Interviewer: The target is a bacterial ribosomal subunit interface protein, possibly just one domain of it: MQIIIKGLKGFNVYKETESYILKKFQKFEKMVKEPAILELTLAHTHASKQTIDKVIHLTFTMPGLKKSEHLEEISIHFEESVDLLQERFENFLRRSKEKRIESARHPKKYYTAKRLEEEAGEI

The starting minibinder is: MSELEKLAKEELAFFKRMHKKRIGPVDKEVEELAREVYKLAIKDIEEAAEIIDKLAKSKNPQYRFVASMGIRFIRIIKKYKASQ

The two are predicted to dock like this:
């Protein structure tokens, strides 16, 4: 899996933060189909003047996905956003595997359940 | 139970799991605070956001985590309302 870590509009990502992301996402290398691309974009939100402004947008693609997966978390610290994204990404990969199994049995039923989970998870 | 209340219950369970992972076991008083913040966010997003901003500035790491998770839940509410 190719992991891309960048700052929005050239925002410089600290090496400590980059290392934390790589450490947290390495376990997924054996859970994805190649070629797979995981991209994390780090930014400070401009929509809020609140202290909670460390946003990370995660984009993921691999063979078998109809659309790229998009997840976003915002927190006081980038490492916190990373931990939240790691949990959601693991759940996404597990649900994506269950979708393939259930689709072989009951295609229409799975589509409805998958959509509801995406709505709950996209914050 | 309303759909938003169901989402709040799920988010509180997620809050406790992530709190344990990042900080340690959540104090009962802090768990109740998170529950009340989520209830308030369903009723009045602006009032919840004001309380969340105060919690985000606390020296108590558990209160700061309530703030982060509170913003997360406000975003869930906004997405749900947008899908109605």
């Amino acid at each position: 899996m190719q992991i891309i870590i960048k700052g929005l509009k050239g925002f410089n990502v600290y090496k400590e933060t980059e290392s934390y992301i790589l450490k947290k996402f390495q376990k997924f290398e054996k859970m994805v189909k190649e070629p797979a691309i995981l991209e994390l974009t780090l930014a400070h939100t401009h929509a809020s003047k609140q202290t909670i402004d460390k946003v990370i947008h995660l984009t993921f693609t691999m063979p078998g996905l109809k659309k790229s997966e998009h997840l976003e978390e915002i927190s006081i610290h980038f490492e916190e956003s990373v931990d939240l994204l790691q949990e959601r990404f693991e759940n996404f990969l597990r649900r994506s595997k269950e979708k393939r199994i259930e689709s072989a049995r009951h295609p229409k039923k799975y589509y409805t359940a998958k959509r509801l989970e995406e709505e709950a998870g996209e914050i | 139970m309303s759909e938003l209340e169901k989402l709040a219950k799920e988010e509180l369970a997620f809050f406790k799991r992530m709190h344990k992972k990042r900080i340690g076991p959540v104090d009962k008083e802090v768990e109740e605070l998170a529950r009340e913040v989520y209830k308030l966010a369903i009723k009045d997003i602006e009032e919840a956001a004001e309380i969340i901003d105060k919690l985000a500035k606390s020296k108590n790491p558990q209160y700061r985590f309530v703030a982060s998770m509170g913003i997360r839940f406000i975003r869930i509410i906004k997405k749900y309302k947008a899908s109605q």

Designer: Every structure and outcome here comes from computed predictions, not from measurements.

Interviewer: Does the Phe14Trp candidate hold on to the target more tightly?

Designer: Seemingly not; its predicted grip loosens. This enlarges an aromatic side chain in the binder's first helix, but neither version docks convincingly, so contacts cannot explain the loss. The starting design remains our reference.

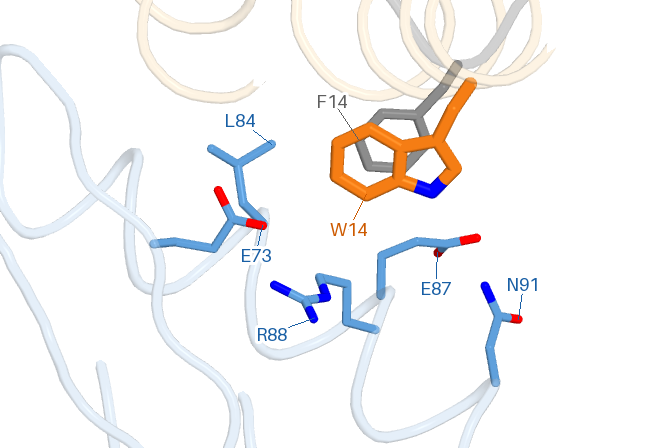
Phe14Trp near target Leu84, Glu87 and Arg88, with the old side chain gray, the new one orange and target residues blue. Dashes in these pictures mark polar contacts in a single prediction; the description keeps to bonds found in a majority of the models.

Interviewer: Give a verdict on Met18Leu/Arg22Tyr/Ala56Leu: tighter, looser, or same binding?

Designer: Looser, by prediction. The first helix loses a flexible side chain and a positive charge, and the third gains bulk. With the docking still uncertain, no single change can be blamed.

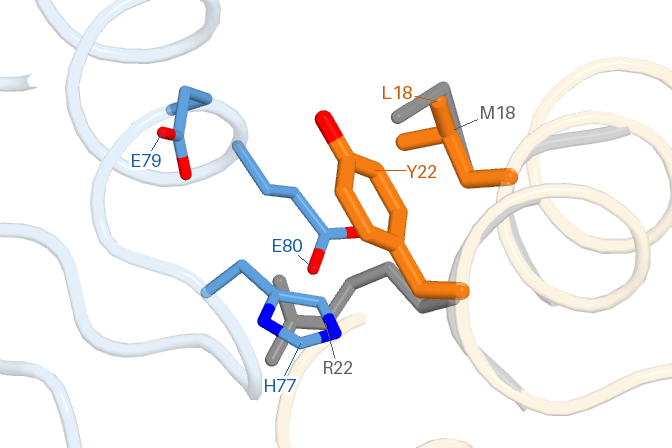
Arg22Tyr and Met18Leu with target His77, Glu79 and Glu80, the old binder overlaid on the new pose.

Interviewer: Is Phe14Tyr/Arg72His predicted to bind more strongly?

Designer: No, it appears to bind more weakly. It adds a hydroxyl in the first helix and shortens a basic side chain in the fourth. Again there is no reliable pose to interpret.

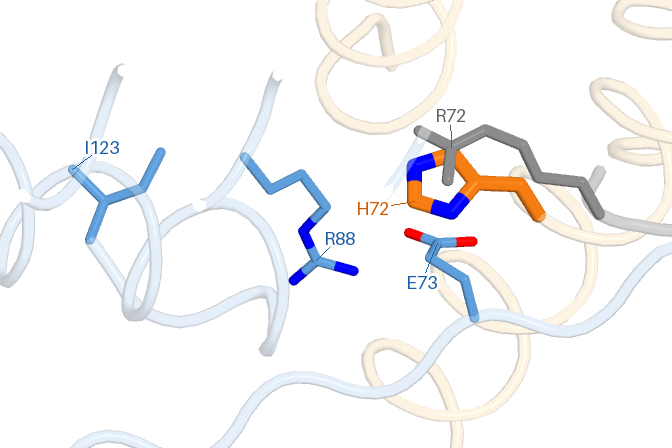
Arg72His with target Glu73, Arg88 and Ile123.

Interviewer: Does Leu7Met/Ser83Glu tighten the hold?

Designer: Seemingly yes, in the model, and it becomes the reference. A credible pose emerges, although binder Met7 only grazes target Ile123 and binder Glu83 makes no lasting contact. The benefit may be indirect, and I cannot assign it to either change.

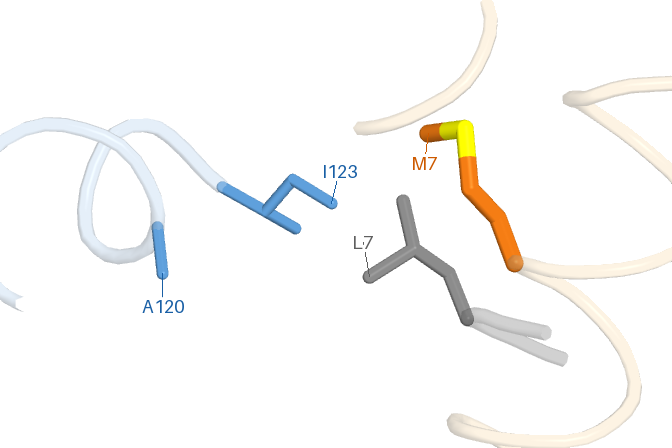
Leu7Met with target Ala120 and Ile123.

Interviewer: And Lys57Arg: tighter, looser, or the same?

Designer: Looser, as computed, so the lysine stays. In the binder's third helix it has no stable partner, while arginine just brushes Thr51 in a target loop. That faint touch does not explain the decline.

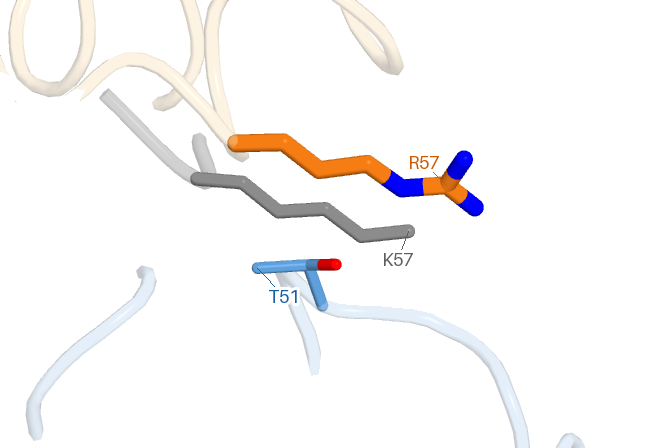
Lys57Arg with target Thr51.

Interviewer: Is Ile71Met expected to bind more strongly?

Designer: Yes, it appears to, and it carries forward. Both side chains rest against target Ile52 from the binder's fourth helix. Binder Ala56 now also meets target Thr51, and binder Arg64 meets target Ile76. Flexible, unbranched methionine may let the surrounding surfaces settle closer together.

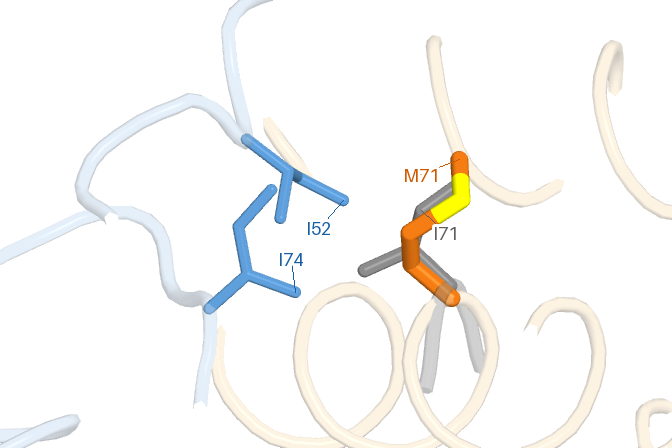
Ile71Met with target Ile52 and Ile74.

Interviewer: Does Lys79Arg grip more tightly?

Designer: Seemingly yes, by prediction, making it the reference. The charge in the fourth helix is unchanged. Lysine skims target Glu122 and arginine has no persistent partner, so the contacts leave this gain unexplained.

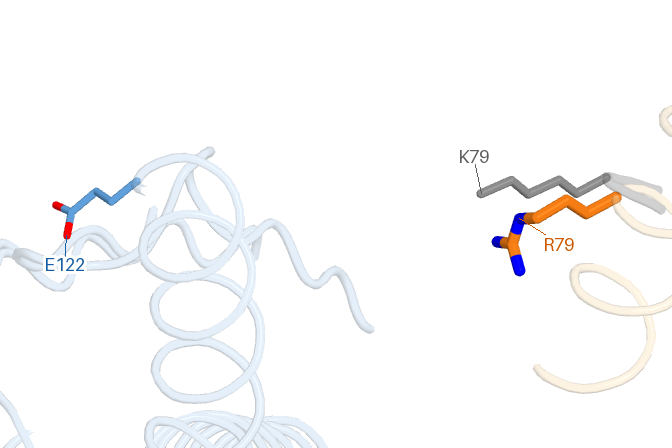
Lys79Arg with target Glu122.

Interviewer: Your verdict on Met18Asn?

Designer: Much looser in the prediction. Binder Met18 lies against Asp83, Leu84 and Glu87 on a target helix, and with asparagine the docking becomes unreliable. A short polar side chain probably cannot cover that leucine and the carbon stems of its neighbours.

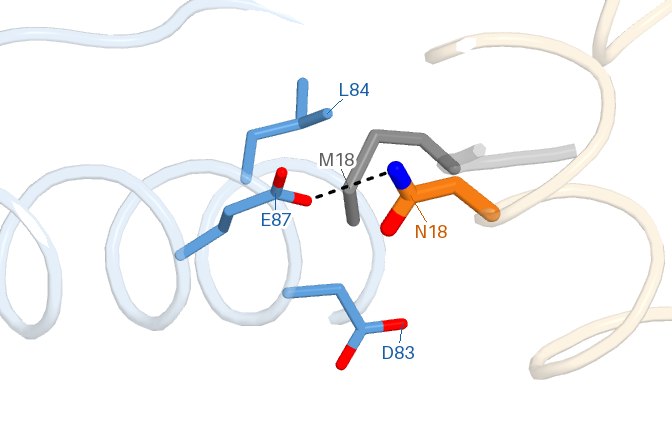
Met18Asn with target Asp83, Leu84 and Glu87.

Interviewer: Is Asp27Ser predicted to bind more strongly?

Designer: No, it appears comparable. Neither residue engages the target from this binder loop, which may be why losing the charge matters little. The reference keeps aspartate.

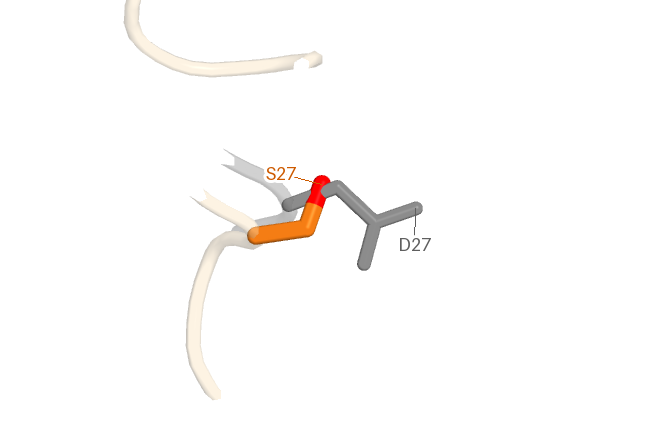
Asp27Ser, with no target residue close enough to draw.

Interviewer: Does Arg22Gln/Phe65Leu/Met69Leu hold on more tightly?

Designer: Seemingly not; the modelled grip loosens. Binder Arg22 forms salt bridges with target Glu80 and Asp83 and a hydrogen bond to the backbone of Glu79, whereas neutral glutamine only grazes Asp83 and Leu84. Binder Phe65 leans on target Glu80, but leucine merely brushes Leu84. Binder position 69 keeps its packing against target Leu84. Contacts gained elsewhere, including with target Arg88, apparently fail to compensate, though the individual effects cannot be separated.

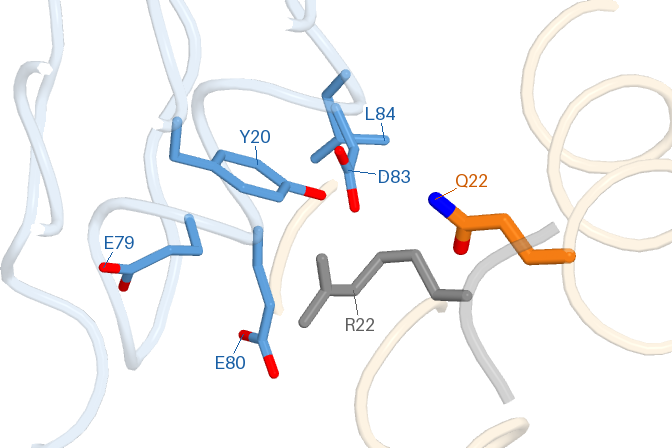
Arg22Gln with target Glu79, Glu80, Asp83 and Leu84.

Interviewer: Met7Leu/Met71Leu: tighter, looser, or the same?

Designer: Far looser, as modelled, with no dependable pose. Binder Met7 has no regular target contact by now, whereas Met71 sits against target Ile52. Branched leucine may fit poorly there, but the other change undoes part of an earlier gain, so either could matter.

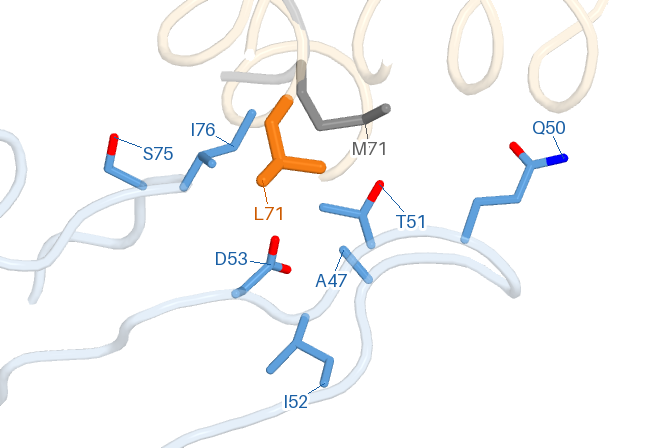
Met71Leu with target Thr51, Ile52 and Ile76.

Interviewer: Is Arg22Glu/Ser68Trp/Arg75Phe expected to bind more strongly?

Designer: No, it appears to bind much more weakly, and its placement becomes uncertain. Binder position 22 turns negative where it paired with target Glu80 and Asp83. Bulky tryptophan replaces binder Ser68, which nestles against target Ser75 and hydrogen bonds to Glu80 and the Ile76 backbone. Phenylalanine cannot reproduce binder Arg75's hydrogen bond to the backbone of target Ile74. Repulsion, crowding and lost bonds are all plausible causes.

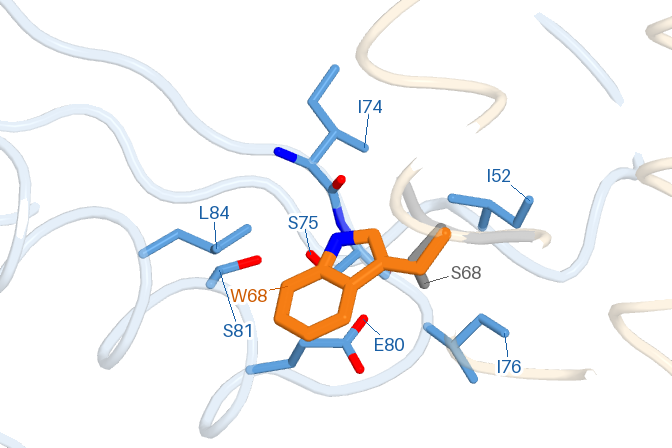
Ser68Trp with target Ser75, Ile76 and Glu80, the candidate overlaid on the earlier design's pose.

Interviewer: Does Tyr38Ile/Pro61Glu/Met69Arg tighten the hold?

Designer: Seemingly yes, in the prediction, and all three carry forward. Binder positions 38 and 61 have no lasting target contact before or after. Binder Arg69 preserves methionine's packing against target Leu84, adding a salt bridge to Glu73 and a hydrogen bond to the Ile74 backbone, despite the like charge of Arg88 nearby. Its long stem and charged tip seem suited to this junction of helix and strand, but the change is not isolated.

The pose also shifts. Binder Glu11 and Phe14 engage target Arg88, and binder Phe65 reaches target Leu84. Binder Arg22 and Ser68 lose their hydrogen bonds to the target backbone, and binder Met18 leaves target Asp83.

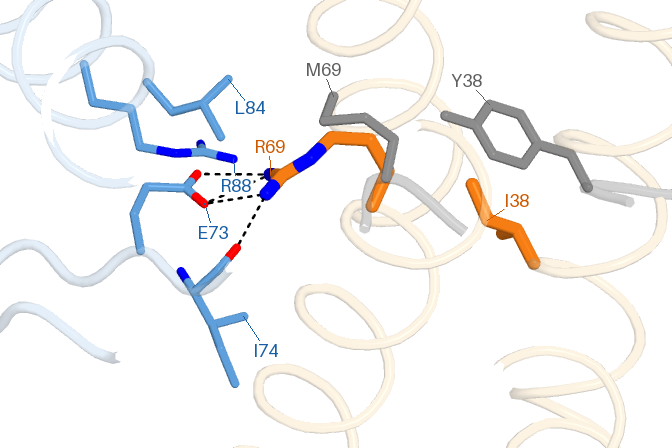
Met69Arg and Tyr38Ile with target Glu73, Ile74, Leu84 and Arg88.

Interviewer: What is the verdict on Arg72Asn?

Designer: The same, by prediction, so arginine stays. Binder Arg72 lies along target Glu72, Glu73 and Ile74, with a salt bridge and a backbone hydrogen bond to Glu72. Asparagine offers just a hydrogen bond to target Glu73, but also removes a positive charge near target Arg88. Those effects may cancel.

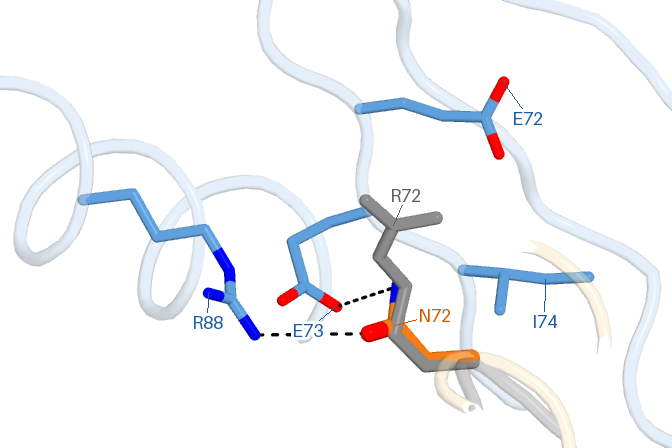
Arg72Asn with target Glu72, Glu73, Ile74 and Arg88.

Interviewer: Is Arg22Gln/Arg75Val predicted to bind more strongly?

Designer: No, it appears far weaker. Binder Arg22 loses its salt bridge to target Glu80, and binder Arg75 loses both its bridge to target Glu72 and its packing on Ile74. The replacements scarcely reach the surface. Removing charge pairs from both the target's helix and its strand probably accounts for the drop.

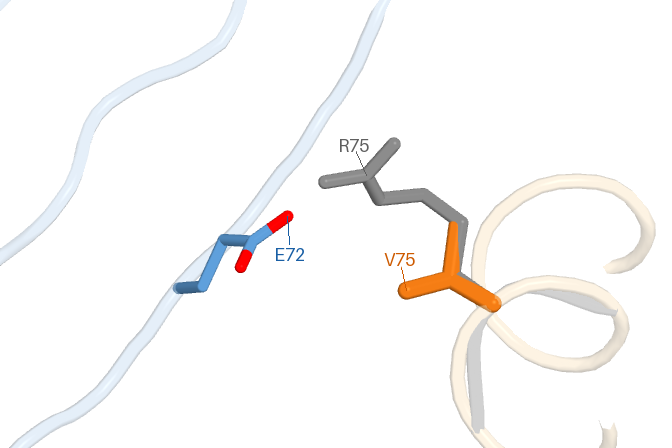
Arg75Val with target Glu72, the old binder overlaid on the new pose.

Interviewer: Does Arg64Phe hold on more tightly?

Designer: Seemingly not; its computed grip loosens. Binder Arg64 rests against Ile76 in a target loop, while phenylalanine finds no steady partner. Nearby contacts rearrange, with binder Arg69 leaving target Leu84. Reach and flexibility may matter more here than hydrophobicity.

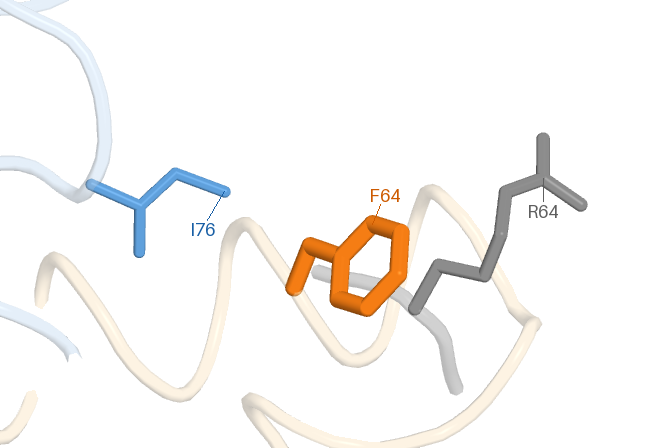
Arg64Phe with target Ile76.

Interviewer: Arg75Ala: tighter, looser, or the same?

Designer: Much looser, in the model. Alanine can neither pair with target Glu72 nor cover Ile74. Binder Ser68 gains contact with target Ile52, but binder Ala56 slips off Thr51. This lone change supports Arg75 as an anchor, consistent with the large predicted losses in the candidates carrying valine or phenylalanine there.

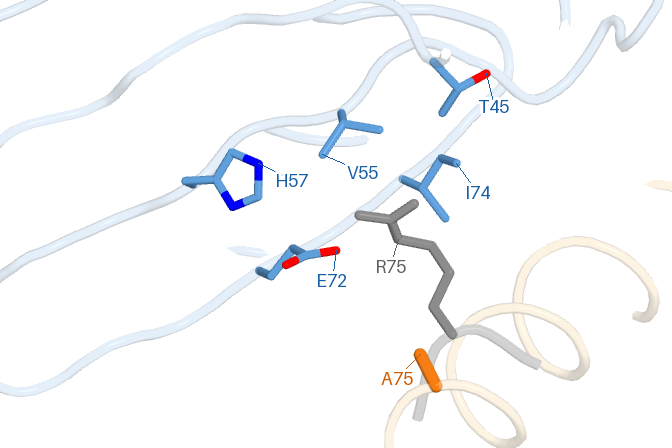
Arg75Ala with target Val55, Glu72 and Ile74.

Interviewer: Is Phe65Ala expected to bind more strongly?

Designer: No, it appears to bind more weakly. The binder's ring spans target Glu80 and Leu84, and alanine reaches neither. Binder Arg69 also loses contact with that leucine, suggesting that the ring supports neighbouring packing.

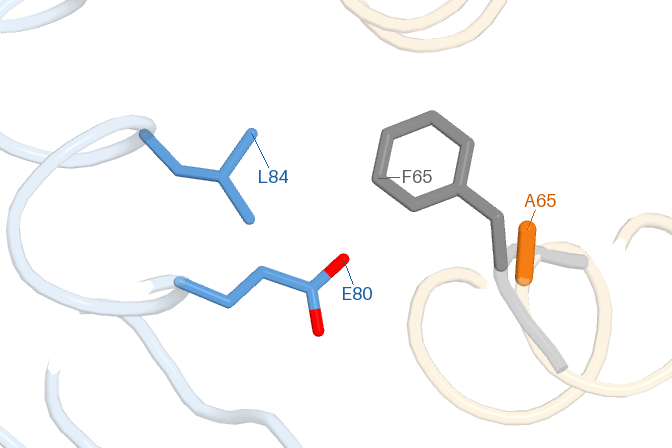
Phe65Ala with target Glu80 and Leu84.

Interviewer: Which design comes out best overall?

Designer: The one carrying Leu7Met/Tyr38Ile/Pro61Glu/Met69Arg/Ile71Met/Lys79Arg/Ser83Glu. It is predicted to bind far better than the start, with a confidently modelled interface.

Its sequence is: MSELEKMAKEELAFFKRMHKKRIGPVDKEVEELAREVIKLAIKDIEEAAEIIDKLAKSKNEQYRFVASRGMRFIRIIKRYKAEQ

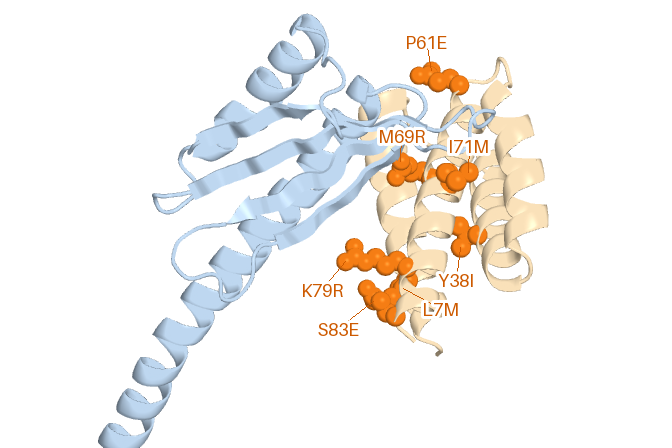
The final complex, with the target pale blue, the binder pale orange and side chains that differ from the start as orange spheres.

Interviewer: What does this target want from a binder?

Designer: The predictions favor positive charges for its acidic side chains, together with packing over its exposed hydrophobic ones, supplied mainly by the binder's first and fourth helices.

Along the target's strand, they favor binder Arg75 pairing with target Glu72 and covering Ile74, and probably binder Arg69 reaching target Glu73. Binder position 72 tolerates asparagine despite arginine's extensive contacts. Beside the strand, flexible binder Met71 suits target Ile52 and Ile74, and long binder Arg64 suits target Ile76. Small binder residues, Ala56 and Ser68, fit against target Thr51 and Ser75 respectively.

On the target's helix, Leu84 is covered by the binder's hydrophobic Phe14, Met18 and Phe65. Around them, binder Arg22 pairs with target Glu80, binder Arg17 and Lys21 with target Glu87, and binder Glu11 with target Arg88, although those last three binder positions are never varied.

The predictions argue against shortening binder Arg75 or Phe65, putting a small polar residue at 18, or placing phenylalanine at 64. Less certainly, because these changes come in groups, they disfavor removing the positive charge at 22, adding bulk at 56 or 68, and using leucine at 71.